An arginine-rich protein surface poses a chemical problem: its charged groups are already well served by water, and a binder must repay the cost of displacing that water while also fitting the nonpolar side chains among them. The site considered here, a mixture of loops and helices, had this character. It belonged to a beta-lactamase hydrolase-like protein phosphatase-like domain-containing protein from Pseudomonadota. Every structure and every effect on binding described here was predicted by computation, not measured.

Target sequence: MTLHYKWLTQTVATAAQIHPGDLPAIAAHGFKTLINNRPDGEGGPNQPTSKELEEAAREHGIAYVYLPVVPMRYTREQVEAMAQHLKTAATPVLAFCRSGARTEQLFHFTQQLG

Starting minibinder, 81 residues: GELSPVAREMLRRIQDYAENLEEIFNEQWDELQGGDEERRRRRTREEREERRRRFRRDFMAVAEEELEEMREDLQRVIRQQ

The two are predicted to dock like this:
Amino acid sequence: MTLHYKWLTQTVATAAQIHPGDLPAIAAHGFKTLINNRPDGEGGPNQPTSKELEEAAREHGIAYVYLPVVPMRYTREQVEAMAQHLKTAATPVLAFCRSGARTEQLFHFTQQLG
Amino acid sequence: GELSPVAREMLRRIQDYAENLEEIFNEQWDELQGGDEERRRRRTREEREERRRRFRRDFMAVAEEELEEMREDLQRVIRQQ
Repeated sequence: MTLHYKWLTQTVATAAQIHPGDLPAIAAHGFKTLINNRPDGEGGPNQPTSKELEEAAREHGIAYVYLPVVPMRYTREQVEAMAQHLKTAATPVLAFCRSGARTEQLFHFTQQLG
Repeated sequence: GELSPVAREMLRRIQDYAENLEEIFNEQWDELQGGDEERRRRRTREEREERRRRFRRDFMAVAEEELEEMREDLQRVIRQQ
């Protein structure tokens, strides 16, 4: 199983949809925190739920954050929450959504605060 | 057949976004570019217009990608029902 991700910084990476079966590879690559930006149900019944991913992350010693954002409808509160998680999370961080694009845009907005 | 409730909601969301992109952009600009009022007032009109143009370009690129992804997800759900 190959894990595909893209580094945004030396400590933060993005990926497309993560499945519970990816957690061993995520751990093996050294990631300490998984951030899920994809609302449950968005992709239909085959999308893993946050609860399933949280359990898988726990089993592999990975901190888990669920911060869902709806495409194109980010709030300032969500941007601020993401910034706070990125500030305090154990690194490296892997954050994901459907394709990674939404997560990358959210990350850029965190860099524009202030 | 007919679309399942899940597929129907997914389609409704796609149509809403596609039909209302300009309004959604304006709401996103107002929500995310409001910032500290004092800092905002220091920017020239020219600087604000350039920031808005850049924001719009980035927004539209992401919107196109998100809409295509939503359509792909919908198609997948329809094939599986």

In the starting model, binder helix 1 ran along the target loop from Pro71 to Thr75. Helix 3 approached the target's Met72 and set acidic side chains against its Arg38, Arg98 and Arg102. Each candidate was made from, and compared with, the parent sequence, meaning the best design up to that point.

The first candidate, E72Q/V77L, underperformed in silico. On binder helix 3, Glu72 had formed a salt bridge with target Arg98, whereas the neutral glutamine held no steady contact. Val77 had grazed target Gly43, Gly44 and Pro45, and the larger leucine lost even that. Either swap could have been responsible, and neither was kept.

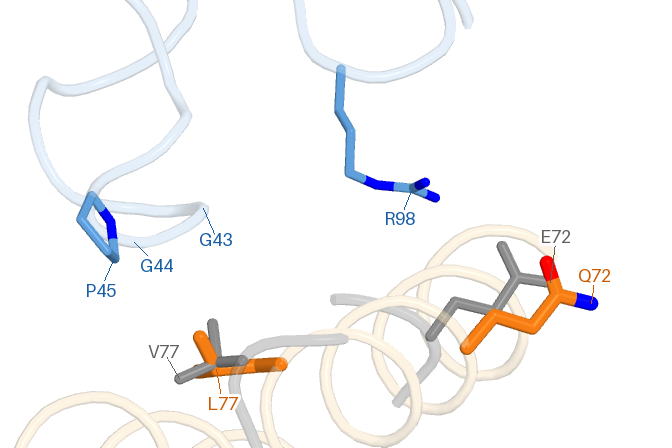
V77L and E72Q are shown near target Gly43, Gly44, Pro45 and Arg98, with old side chains in gray, new ones in orange and target residues in blue. These views use one predicted model apiece and draw its polar contacts as dashes; a bond that most other predictions lack is treated as absent in the text.

With L32Q/E66D, predicted affinity was far lower. Leu32 on binder helix 1 had rested against target Tyr74 and Phe109, while Glu66 on helix 3 had touched target Pro71 and paired with Arg102. The candidate could not be placed reliably on the target, so its contacts were unknown. Plausibly, a polar amide suited the aromatic patch poorly, or aspartate, one methylene shorter than glutamate, kept the charge without the reach.

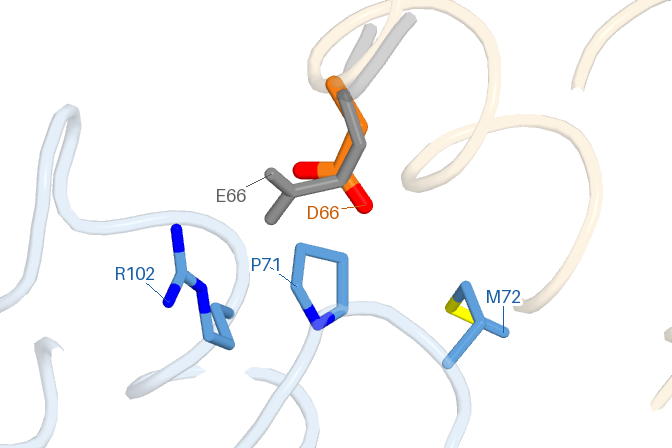
E66D is shown beside target Pro71, Met72 and Arg102.

The modelled interface deteriorated sharply with D16W/Q28I, both on helix 1. Binder Asp16 had formed a salt bridge with target Arg73, which tryptophan only brushed. Gln28 had lain along target Met72, Arg73 and Tyr74 and hydrogen-bonded to the Tyr74 backbone. Isoleucine, whose side chain cannot make such a bond, leaned on target Phe109 instead. The binder shifted, gaining some packing but losing the link from its Tyr17 to the target backbone and from its Glu27 to Arg73. Weaker polar anchoring along the loop was a likely cause, though the swaps were not separated.

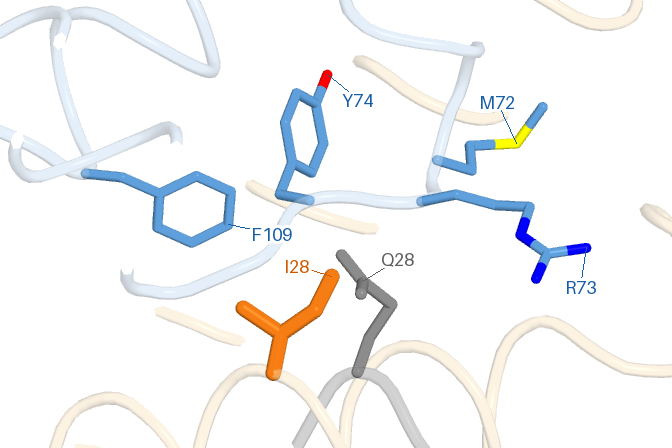
Q28I is shown with target Met72, Arg73, Tyr74 and Phe109.

Y17L/E65I outperformed the parent sequence in silico. Tyr17 on binder helix 1 had hydrogen-bonded to the backbone of target Pro71 and contacted Met72 and Arg73; leucine kept only the Met72 contact. On helix 3, Glu65 had skimmed target Ser99 and Ala101, and isoleucine remained just within reach of Ala101. Binder Val62 also came against Met72. A better nonpolar fit around that methionine may have outweighed the lost hydrogen bond, but neither swap could be credited alone. Both were carried forward.

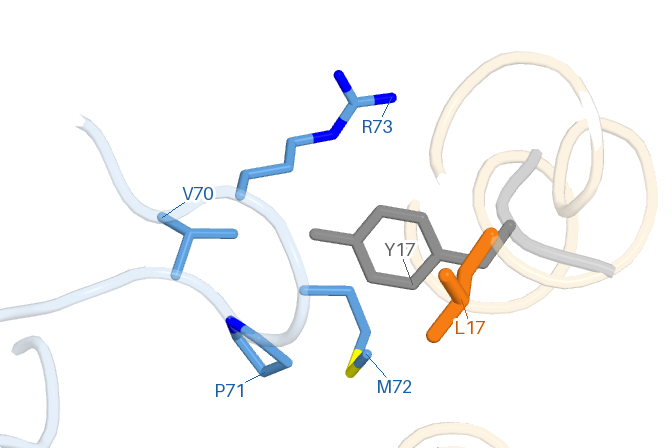
Y17L is shown beside target Val70, Pro71, Met72 and Arg73.

Predicted affinity was lower for the single swap E66H. Histidine still touched target Pro71 and also met Met72, but the salt bridge to Arg102 disappeared, and binder Gln28 drew away from target Tyr74. Histidine is mostly uncharged at neutral pH, so the result suggested that packing at this position could not replace a carboxylate facing the arginine.

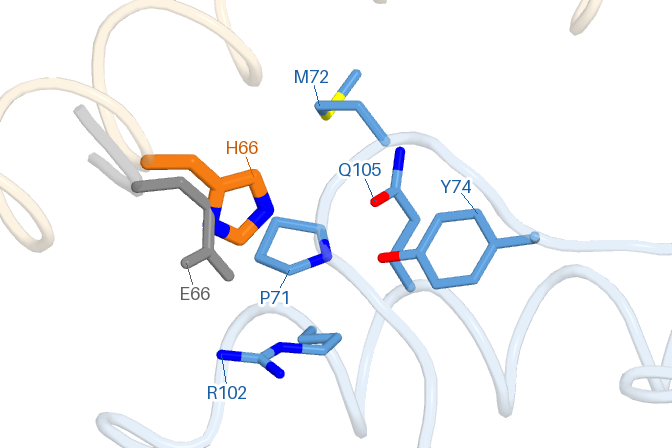
E66H is shown among target Pro71, Met72, Tyr74, Arg102 and Gln105.

A63I/E72A, both on helix 3, underperformed by a wide margin in silico. Binder position 63 contacted target Met72 as either alanine or isoleucine, while Ala72 gave up the salt bridge and scarcely reached target Arg98. Binder Leu32 also lost its contact with target Tyr74. A bulky, beta-branched side chain may have crowded the methionine where a methyl group had fitted, although the accompanying loss of charge left this uncertain.

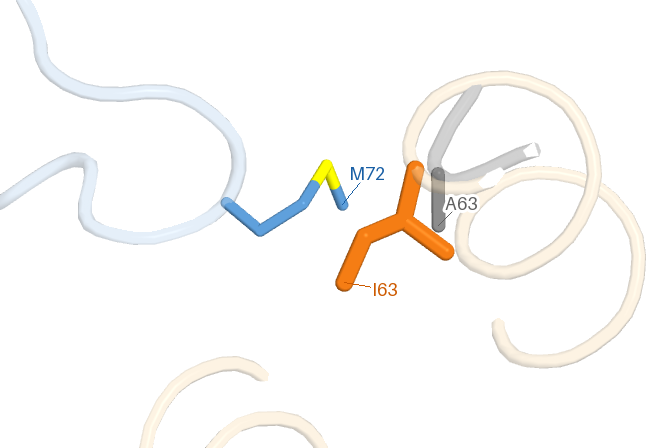
A63I is shown next to target Met72.

The modelled interface improved with Q28N/F55Q. The shorter Asn28 gave up much of glutamine's packing along the target loop and hydrogen-bonded to the backbone of Met72 instead of Tyr74. On binder helix 3, Phe55 had lain against target Phe109, whereas Gln55 merely grazed Gln112. Meanwhile binder Glu31 and Leu32 settled against target Arg76, and Leu32 also against Val79. Removing bulk may have let this end of helix 1 seat more closely. The pair entered the parent sequence.

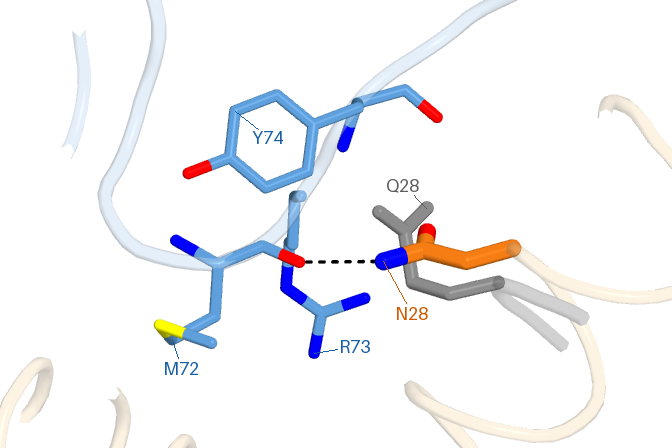
Q28N is shown alongside target Met72, Arg73 and Tyr74.

The reversal N28Q left predicted affinity essentially unchanged. Glutamine now made the same hydrogen bond to the target's Met72 backbone and also touched Tyr74. Either amide therefore seemed to serve, which pointed to F55Q as the likelier source of the preceding gain, despite the aromatic contact it had removed. The parent sequence retained Asn28.

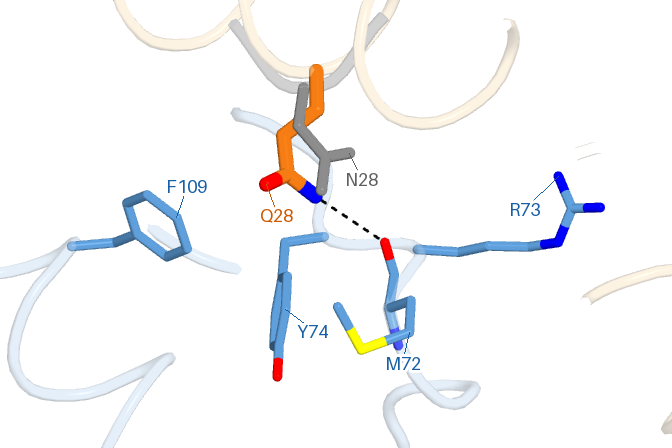
N28Q is shown with target Met72, Arg73, Tyr74 and Phe109.

M10E underperformed in silico. Met10, early in binder helix 1, had lain against target Gly43, but glutamate found no lasting partner. The binder moved, making new contacts through its Asn28 and Trp29, while its Asp16 lost target Arg73 and its Val62 and Glu66 lost Met72. Glycine leaves backbone exposed, and a flexible nonpolar chain probably covered that surface better than a strongly hydrated carboxylate could.

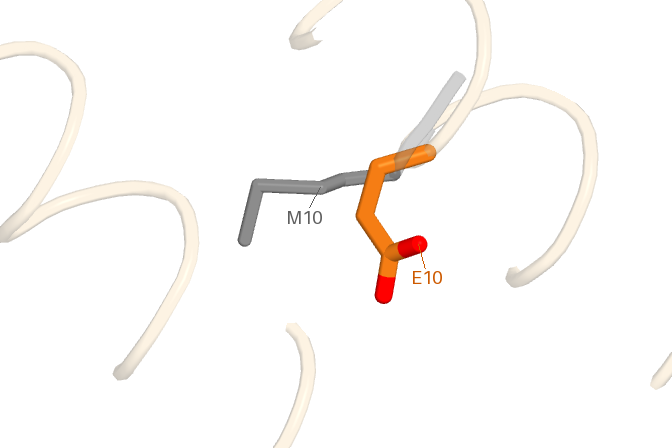
M10E is shown with the old binder laid onto the new pose and no target residue close enough to be drawn.

For E69A, predicted affinity was higher. Glu69 on binder helix 3 had rested on target Arg98 and hydrogen-bonded to Ser99. Alanine kept the Arg98 contact without the hydrogen bond, and binder Val62 and Ile65 both closed onto target Ala101. The glutamate had made no salt bridge, so it may have cost more to desolvate than it returned, while the small, helix-favoring alanine perhaps allowed a closer approach. Ala69 was carried forward.

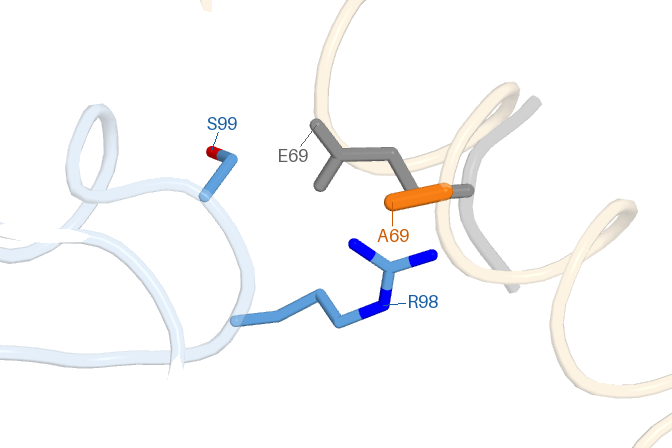
E69A is shown beside target Arg98 and Ser99.

E27P/E66K made the modelled interface deteriorate severely. Glu27 on binder helix 1 had paired with target Arg73, and Glu66 had paired with Arg102 while lying against Pro71 and Met72. No dependable arrangement of the complex emerged. Each swap carried a plausible liability: proline lacks the backbone NH that a helix needs, and lysine would have put a positive charge opposite an arginine.

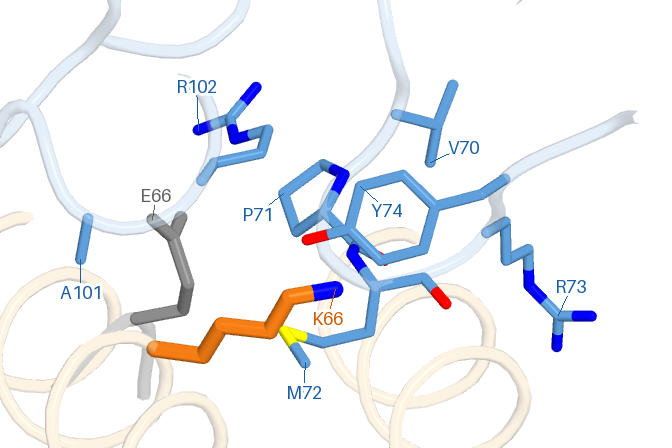
E66K is shown with the variant laid onto the earlier design's pose, near target Pro71, Met72, Tyr74 and Arg102.

Predicted affinity was much lower for L17D/E66Q. Binder Asp17 still touched target Met72, but offered a charge where leucine had offered hydrocarbon. Gln66 stayed on target Pro71 and hydrogen-bonded to the Met72 backbone, without the Arg102 salt bridge. Binder Leu67 gained contact with Met72 as Val62 lost it, Asp16 parted from target Arg73, and target Arg76 lost its packing with binder Glu31 and came near the like-charged binder Arg39. Both swaps could have contributed, and the outcome agreed with a preference for glutamate at position 66.

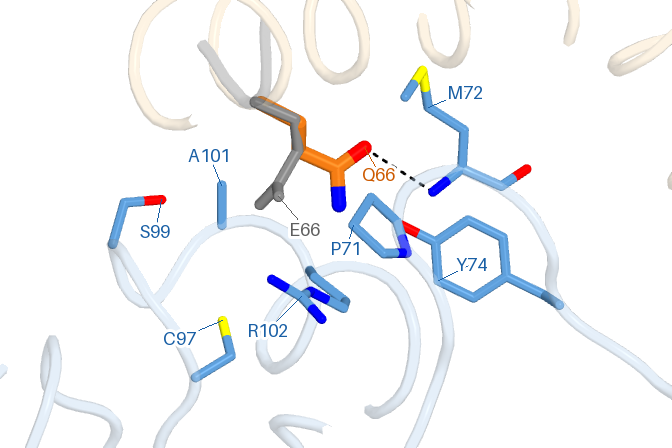
E66Q is shown among target residues including Pro71, Met72, Ala101 and Arg102.

D36E made no appreciable difference in silico. This position lay in the binder loop after helix 1, and neither acid held a steady contact with the target. Lengthening an unengaged side chain while keeping its charge presumably changed little, and Asp36 stayed.

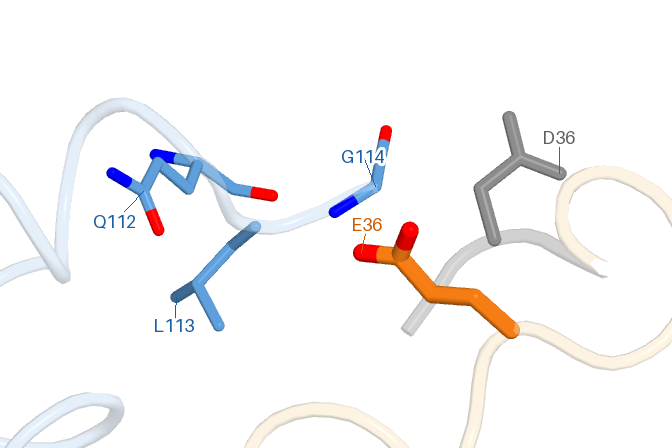
D36E is shown with target Gln112, Leu113 and Gly114.

In the same loop, G34I left the modelled interface about as good as before. Glycine had only brushed target Arg76, whereas isoleucine packed against Arg76 and Leu113. However, the salt bridge from binder Glu27 to target Arg73 was lost. Gain and loss may have cancelled, and the swap was not adopted.

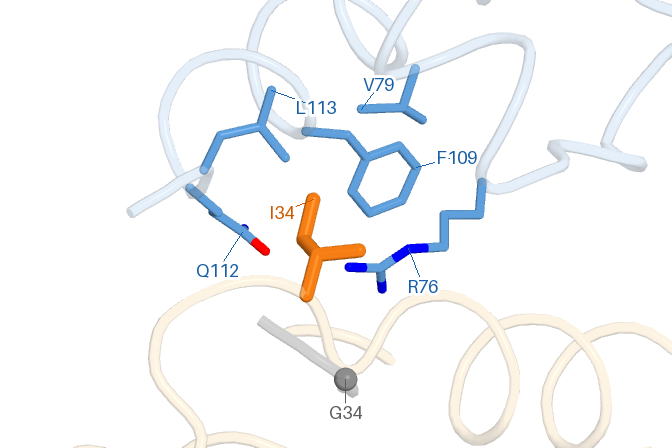
G34I is shown near target Arg76, Val79, Phe109, Gln112 and Leu113.

G35E/E72W performed on a par with the parent sequence in silico. Gly35 in the binder loop had skimmed target Arg76, and glutamate there found no stable partner. Trp72 replaced the salt bridge to target Arg98 with a glancing touch. That bridge thus appeared dispensable here, raising the possibility that V77L and A63I had driven the earlier losses in which Glu72 was also changed. Neither new swap was retained.

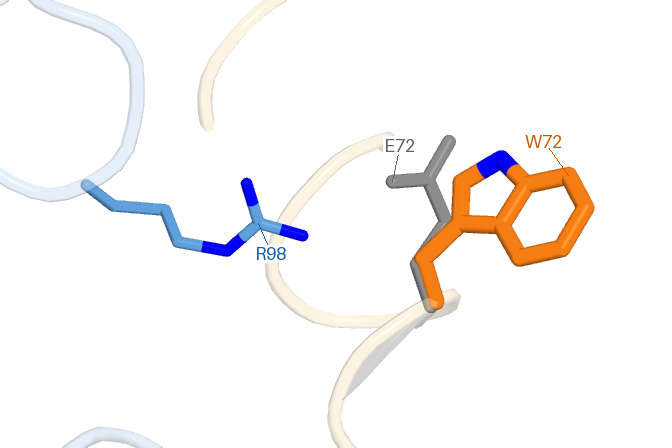
E72W is shown next to target Arg98.

With D73A, predicted affinity was drastically lower. Asp73 on binder helix 3 had formed salt bridges with target Arg38 and Arg98 and nestled against Gly43. With alanine, the binder could no longer be positioned with confidence. Because the swap stood alone, it suggested that a carboxylate shared between these arginines was an anchor, in contrast to the neighboring binder Glu72.

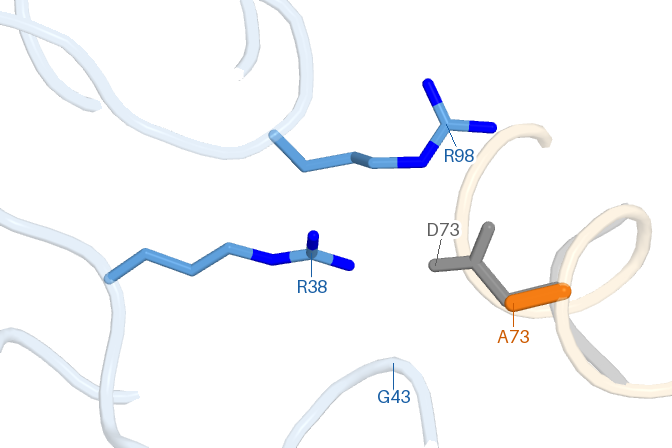
D73A is shown with the variant laid onto the earlier design's pose, beside target Arg38, Gly43 and Arg98.

Predicted affinity held level with E31W. Glu31, near the end of binder helix 1, had contacted target Thr75 and Arg76 and hydrogen-bonded to the Arg76 backbone, but sat close to the like-charged Glu77. Tryptophan spread over target Tyr74, Thr75, Arg76 and Val79, and binder Phe59 reached Tyr74. In exchange, binder Ile24 and Asn28 lost their holds on target Met72, and Glu27 lost Arg73. Broader packing and relief of repulsion apparently only balanced those losses, so Glu31 remained.

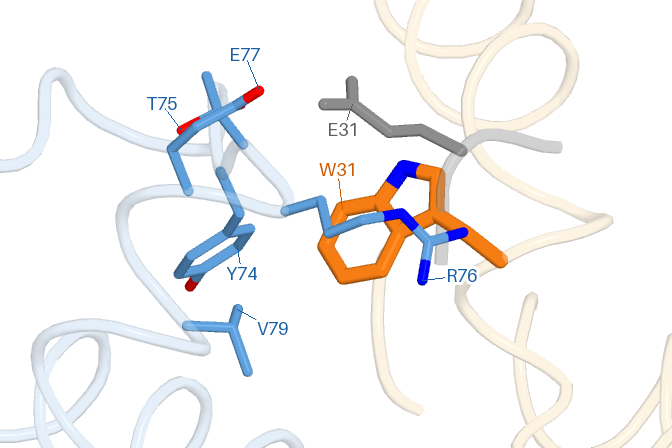
E31W is shown among target Tyr74, Thr75, Arg76, Glu77 and Val79.

The best design overall was therefore the candidate that introduced E69A. It carried Y17L/Q28N/F55Q/E65I/E69A, far outperformed the starting design in silico, and had a confidently predicted interface.

Final sequence: GELSPVAREMLRRIQDLAENLEEIFNENWDELQGGDEERRRRRTREEREERRRRQRRDFMAVAEIELEAMREDLQRVIRQQ

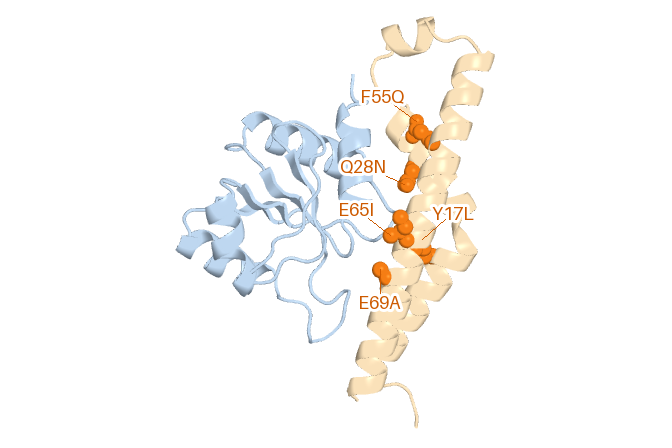
The whole final complex is shown with the target in pale blue, the binder in pale orange and the side chains that differ from the start as orange spheres.

Taken together, the predictions favored a binder with precisely placed acids and a close nonpolar fit around target Met72. The clearest anchors were binder Asp73, between target Arg38 and Arg98, and binder Glu66, facing target Arg102; every candidate that shortened, neutralized or reversed the latter did worse. The methionine was surrounded by binder Leu17, Ile24, Phe59, Val62 and the small Ala63, although their separate contributions were not isolated. Elsewhere on the binder, the models favored methionine over glutamate at 10 against target Gly43, either amide at 28 to meet the loop backbone, alanine at 69 beside target Arg98, and probably glutamine over phenylalanine at 55. Binder Leu32 covered target Val79 and Phe109, Ile65 met target Ala101, and Asp16 and Glu27 paired with target Arg73.

The predictions argued most directly against removing the anchoring acids or putting an acid at binder position 10. On the weaker evidence of paired swaps, they also discouraged bulk at 16, 63 or 77, an acid at 17, proline at 27, isoleucine at 28 and a polar side chain at 32. Extra packing at 31 or 34 brought no net computed gain, so a new contact was best judged together with those it displaced.